The target is a core-binding (CB) domain-containing protein from a Candidatus Bathyarchaeota archaeon.

Target sequence: MGRAKYGYLLQDIDIKRWYENVARGSEVTADVYLRRLGAFCKHFKLKPKRLVALGEDELYNLLLDYVSALERAGRAGSYIESALKAVKSWLAHNGIEIRRRIKIRGARDTPSLTVDQNFRGMIP

Starting nanobody, numbered sequentially along the chain: QVQLQESGGGLVEAGGSLRLSCLGSGLTDSIIFYGWFRQAPGKEREFVASIALLSDSTNYADSVKGRFTISRDNAKNTVYLQMSSLKPEDTAVYYCAGLTEDRRVVWGQGTQVTVSS

Predicted complex (target, then binder):
Amino acid sequence: MGRAKYGYLLQDIDIKRWYENVARGSEVTADVYLRRLGAFCKHFKLKPKRLVALGEDELYNLLLDYVSALERAGRAGSYIESALKAVKSWLAHNGIEIRRRIKIRGARDTPSLTVDQNFRGMIP
Amino acid sequence: QVQLQESGGGLVEAGGSLRLSCLGSGLTDSIIFYGWFRQAPGKEREFVASIALLSDSTNYADSVKGRFTISRDNAKNTVYLQMSSLKPEDTAVYYCAGLTEDRRVVWGQGTQVTVSS
């Protein structure tokens, strides 16, 4: 089992507040979002709190660059979509909205909405 | 690759107890939830219990609440299902499951639990 990946991010109270708020809707979504935010920040060598100090143009460019990097790495479109949603969720928690559209290229498989209904009863 | 292996199944009298184990191996750091499911002959596989690895939040099917407890031992990469006050209707093949961060499910091979009257 080991330690949950990126769980150390919850040591920051602002990250924990965001995580808990997302978890009120879905604990699975909160756990996925934490992992996606952690991976994004690791990629750019930035802490999540540093993102909220960047301007909208910088944030938009980072999101575009991340999509390109993930596409080059062969990541599924559903993974890339969840990564964008997670980062935007953290930004929105801090009052930051990215209004400009970001498109995701490549083969698309969307199993996440139908992720084994056997698990739906487990997660509020 | 994640692999799950159940153990601890067997024959037990009604009212008895049994502890199932699920050993995870491989890339288990991709798992966000573990769960137990069961399938009785001629019936659909049904949810029994789950545990969130980050928070330790647990959830149980109504039919087992108060009788079954899910837990884990991080050092041993093992998830447990402690079953108590067993009833004949608990007879089934019990499956360990792991939910990955990509929202895919990994299944174990199953272990038979038979509760006699």

Every structure and every effect on binding described here comes from computation, not from measurement.

## Step 1: Leu54Ser

Q: The binder's Leu54, in CDR2, rests against target Ala4, Leu10, Tyr19 and Asp31. What does Leu54Ser do?

A: The variant ranks far lower than the starting design, our initial reference, and the model cannot place it reliably. Small, polar serine probably leaves this largely hydrophobic patch unfilled.

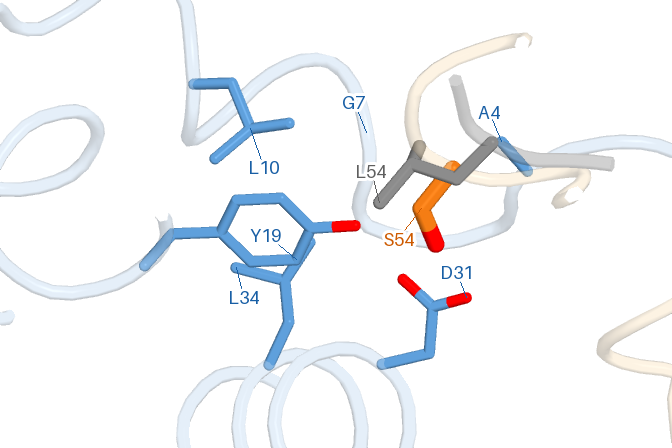
Leu54Ser near target Ala4, Leu10, Tyr19 and Asp31, with the old side chain gray, the new one orange and target residues blue. Dashes in these pictures mark polar contacts in a single prediction; the text counts only contacts that most of the models share.

## Step 2: Glu101Trp and Asp102Arg

Q: In the binder's CDR3, Glu101 forms salt bridges with target Arg35 and Arg36, and Asp102 with Arg36. How do Glu101Trp and Asp102Arg fare together?

A: Binding becomes much less likely, by the model, and no dependable pose emerges. Removing both acids and putting a positive charge beside the target's arginines plausibly turns attraction into repulsion.

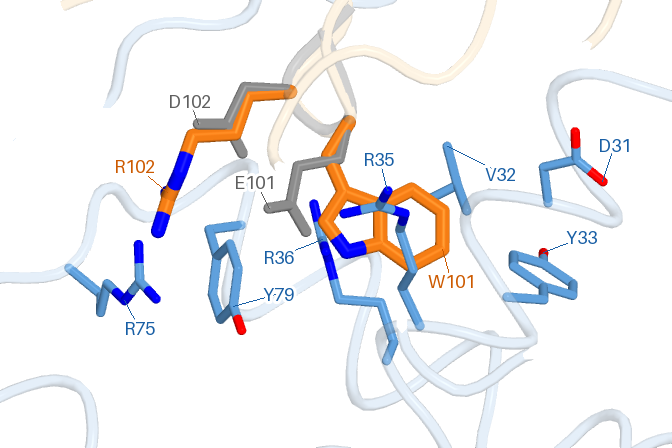
Glu101Trp and Asp102Arg, overlaid on the earlier pose, near target Arg35 and Arg36.

## Step 3: Arg103Lys and Val105Ala

Q: Also in CDR3, binder Arg103 lies against target Val28 and Ser112 and hydrogen-bonds to Thr29, while binder Val105 has no consistent contact. What follows from Arg103Lys with Val105Ala?

A: The pair is predicted to be strongly deleterious, leaving the pose uncertain. Both side chains shrink, which may cost packing, but their effects cannot be separated.

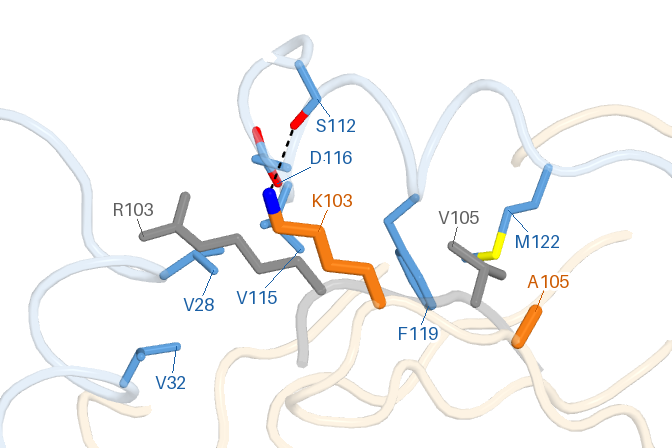
Arg103Lys and Val105Ala near target Val28, Ser112 and Phe119.

## Step 4: Asn59Arg

Q: The binder's Asn59, in CDR2, makes no lasting contact with the target. What does Asn59Arg change?

A: The design ranks higher and becomes the reference. Arg59 hydrogen-bonds to the backbone of target Gly121 and Met122 and lies against Met122 and Pro124. Its length probably lets it reach a tail of the target that asparagine cannot.

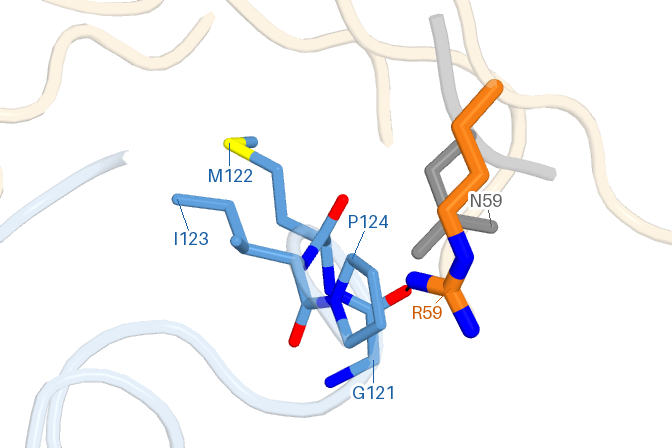
Asn59Arg beside target Gly121, Met122, Ile123 and Pro124.

## Step 5: Thr28Ser and Ser57Arg

Q: Binder Thr28, in CDR1, has no regular partner, and Ser57, in CDR2, only grazes target Glu27. How does the model judge Thr28Ser with Ser57Arg?

A: This variant is less likely to bind than the reference. Ser28 finds no partner either, and Arg57 forms no salt bridge with Glu27. Binder Leu99 gains contact with target Ile123, while Arg59 loses its bond to Gly121. These small changes do not clearly explain the drop.

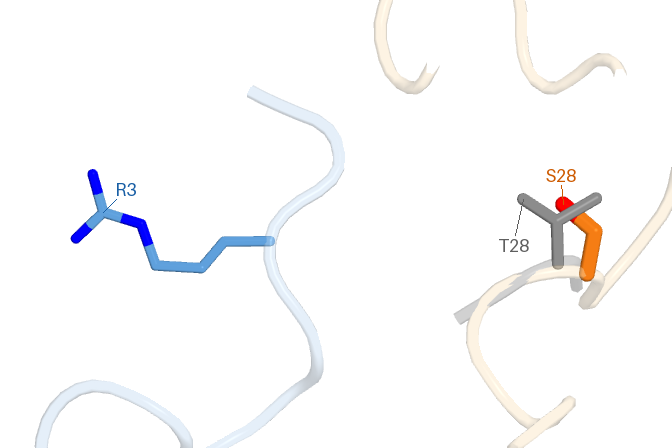
Thr28Ser near target Arg3.

## Step 6: Gly98Ser and Glu101Tyr

Q: In CDR3, binder Gly98 brushes target Phe119, and Glu101 pairs with target Arg35 and Arg36. What about Gly98Ser with Glu101Tyr?

A: The ranking falls sharply, with no trustworthy pose. As in step 2, an aromatic ring replaces the acid, so lost salt bridges are a likely cause. Serine might also strain the loop where glycine was.

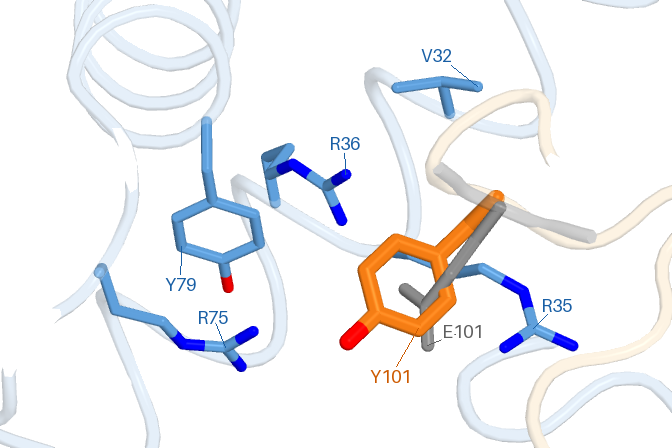
Glu101Tyr, overlaid on the earlier pose, near target Arg35 and Arg36.

## Step 7: Ser50Lys

Q: Binder Ser50, in CDR2, sits against target Met122 and hydrogen-bonds to its backbone. What is the effect of Ser50Lys?

A: The substitution is predicted to be deleterious. Lys50 contacts target Ile123 instead, binder Arg59 loses its bond to Gly121, and binder Ala97 parts from Phe119. A long, charged side chain may crowd the target's mostly nonpolar tail.

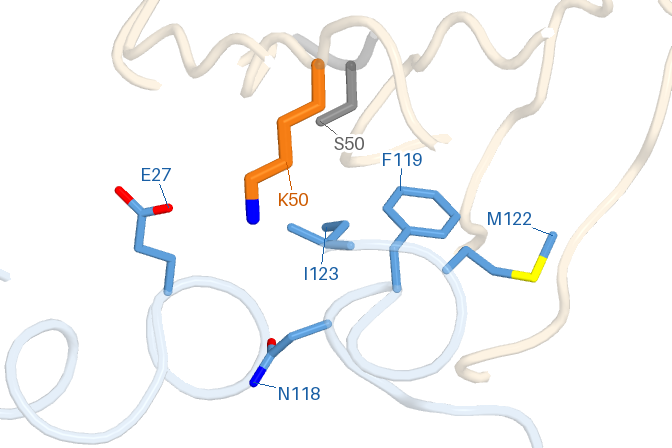
Ser50Lys near target Phe119, Met122 and Ile123.

## Step 8: Phe33Pro

Q: The ring of binder Phe33, in CDR1, leans on target Glu27 and Val28. How does Phe33Pro compare?

A: It ranks far below the reference, and its placement is unreliable. Proline removes a broad packing surface and restricts the backbone, and either could matter.

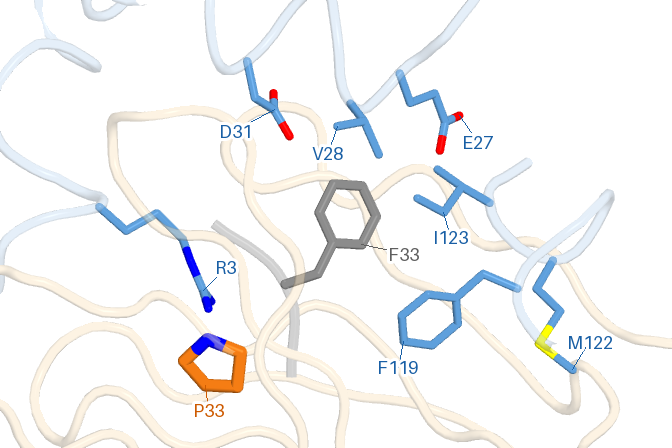
Phe33Pro near target Glu27, Val28 and Phe119.

## Step 9: Ile31Asp and Ala52His

Q: Binder Ile31, in CDR1, makes a backbone hydrogen bond with target Arg35, and Ala52, in CDR2, lightly touches target Glu27. What comes of Ile31Asp with Ala52His?

A: By the model, binding is less likely. The backbone bond survives, His52 hydrogen-bonds to target Asp31, and binder Asp29 gains a salt bridge with target Lys5. However, binder Ile32, Phe33 and Leu54 lose their packing with target Arg35, Val28 and Asp31, respectively. The new polar contacts apparently fail to make up for the looser fit.

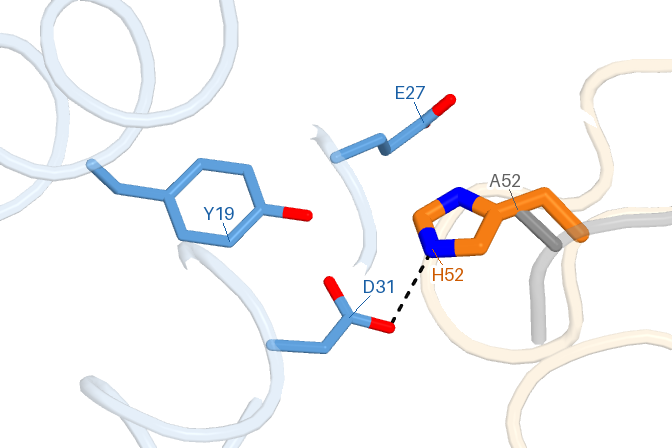
Ala52His near target Tyr19, Glu27 and Asp31.

## Step 10: Phe33Met and Leu54Phe

Q: Binder Phe33 covers target Glu27 and Val28, and Leu54 nestles among target Ala4, Leu10, Tyr19, Asp31 and Leu34. What happens with Phe33Met and Leu54Phe?

A: The prediction is strongly deleterious, and the model settles on no clear pose. Both residues remain hydrophobic, suggesting that shape matters at one or both sites.

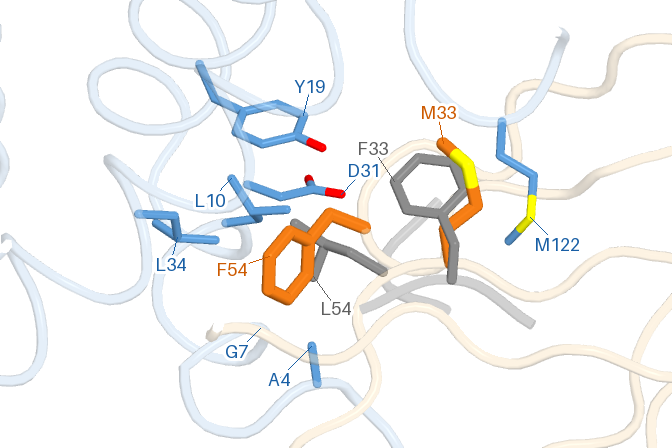
Phe33Met and Leu54Phe with target Leu10, Tyr19, Asp31 and Met122.

## Step 11: Gly35Glu

Q: Binder Gly35, in CDR1, makes glancing contact with target Phe119 and Met122. Where does Gly35Glu rank?

A: It ranks far lower, without a credible pose. Glycine probably leaves room for these hydrophobic target residues, and glutamate would push both bulk and charge into that space.

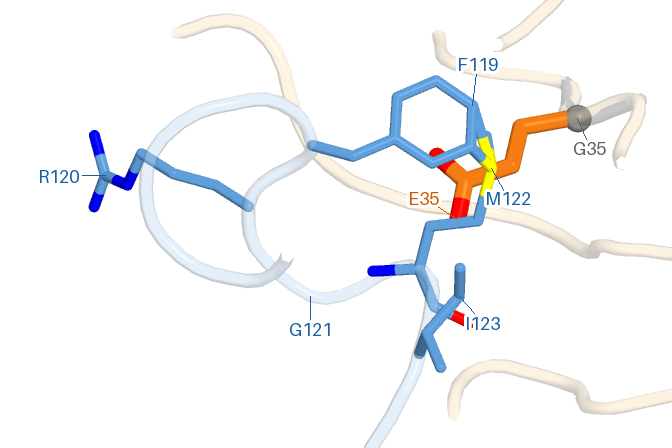
Gly35Glu, overlaid on the earlier pose, near target Phe119 and Met122.

## Step 12: Leu54Ile and Leu99Thr

Q: Binder Leu54 occupies the patch around target Leu10 and Tyr19, while Leu99, in CDR3, contacts target Val28 and Phe119. What do Leu54Ile and Leu99Thr do together?

A: The design is much less likely to bind, by the model, and its pose is unresolved. Both replacements branch closer to the backbone, and threonine is also smaller and more polar. Either could spoil a close hydrophobic fit.

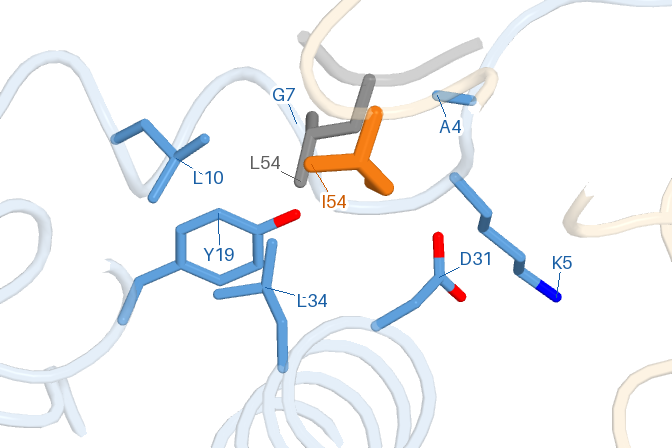
Leu54Ile near target Ala4, Leu10, Tyr19 and Leu34.

## Step 13: Asp102Leu

Q: Binder Asp102 forms a salt bridge with target Arg36. How does Asp102Leu fare?

A: The variant ranks lower. Leu102 only skims target Arg36 and Tyr79, and the binder shifts. Its Phe33 gains target Val115 and Phe119, and its Ser57 bonds to Glu27, but its Phe47 and Ser50 lose their packing with Met122. The salt bridge seems to help hold the binder in position.

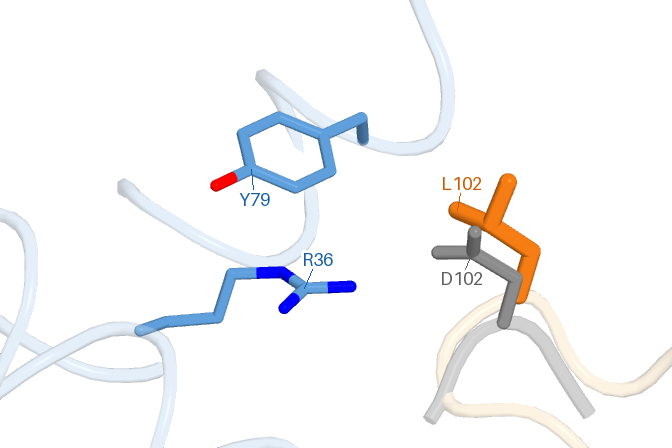
Asp102Leu near target Arg36 and Tyr79.

## Step 14: Ser50Ala and Arg103Tyr

Q: Binder Ser50 hydrogen-bonds to the backbone of target Met122. In the current reference, binder Arg103 only brushes target Thr29, Val32, Leu113 and Val115. What results from Ser50Ala with Arg103Tyr?

A: The pair is predicted to be beneficial, and this design becomes the reference. Tyr103 settles against target Val28 and Val32, while Ala50 just reaches Ile123. Binder Arg59 gives up its bond to Gly121 and forms a salt bridge with target Glu27, which also gains a hydrogen bond from binder Ser57. An aromatic ring plausibly suits the valines better than arginine does, though neither substitution is tested alone.

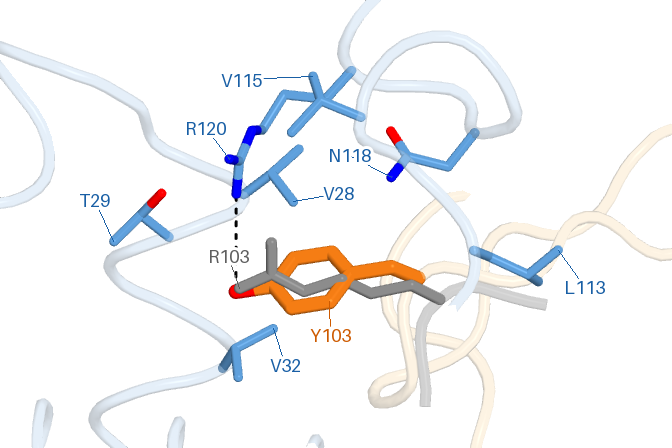
Arg103Tyr near target Val28, Thr29 and Val32.

## Step 15: Leu99Tyr

Q: Binder Leu99 touches both Val28 and Phe119 of the target. What does Leu99Tyr bring?

A: Binding is far less likely, by the model. Tyr99 keeps the contact with Val28 but loses Phe119, probably because its larger, rigid ring fits poorly between them.

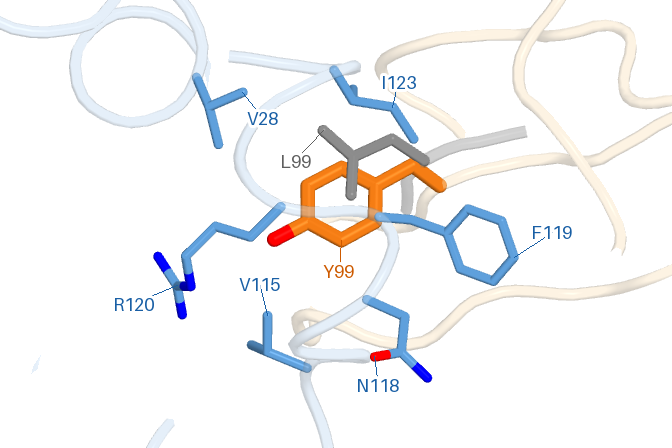
Leu99Tyr near target Val28 and Phe119.

## What this target wants

The best design carries Ser50Ala, Asn59Arg and Arg103Tyr. It ranks far above the start, although its modelled interface is only moderately confident.

Final sequence: QVQLQESGGGLVEAGGSLRLSCLGSGLTDSIIFYGWFRQAPGKEREFVAAIALLSDSTRYADSVKGRFTISRDNAKNTVYLQMSSLKPEDTAVYYCAGLTEDYRVVWGQGTQVTVSS

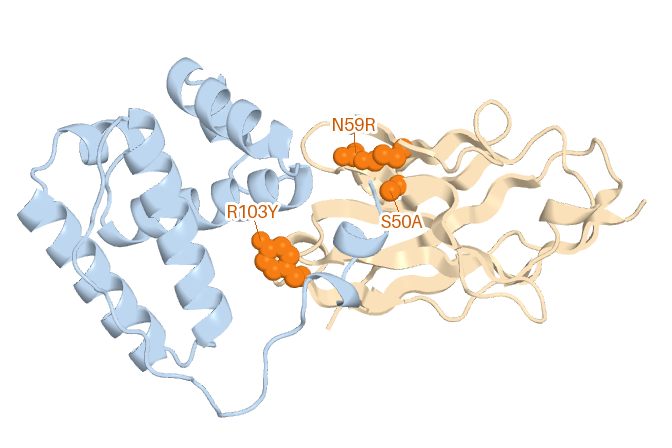
The final complex, with the target pale blue, the binder pale orange and side chains that differ from the start as orange spheres.

The predictions favor closely fitting hydrophobic side chains on the binder: Leu54 against target Leu10 and Tyr19, and Phe33 and Leu99 against target Val28 and Phe119. Tyrosine at binder position 103 extends that packing to target Val32, though its benefit is seen only alongside Ala50.

They also favor complementary charges. Binder Glu101 and Asp102 meet target Arg35 and Arg36, with the case for Glu101 resting on paired substitutions. Binder Arg59 helps on its own, first by reaching the target's tail, and in the final design it pairs with target Glu27.

Near target Phe119, Met122 and Ile123, the model prefers small binder residues, with glycine at 35 and alanine or serine at 50. It argues against long, charged side chains at those two positions, against removing the CDR3 acids, and against reshaping Phe33, Leu54 or Leu99, even with other hydrophobic residues.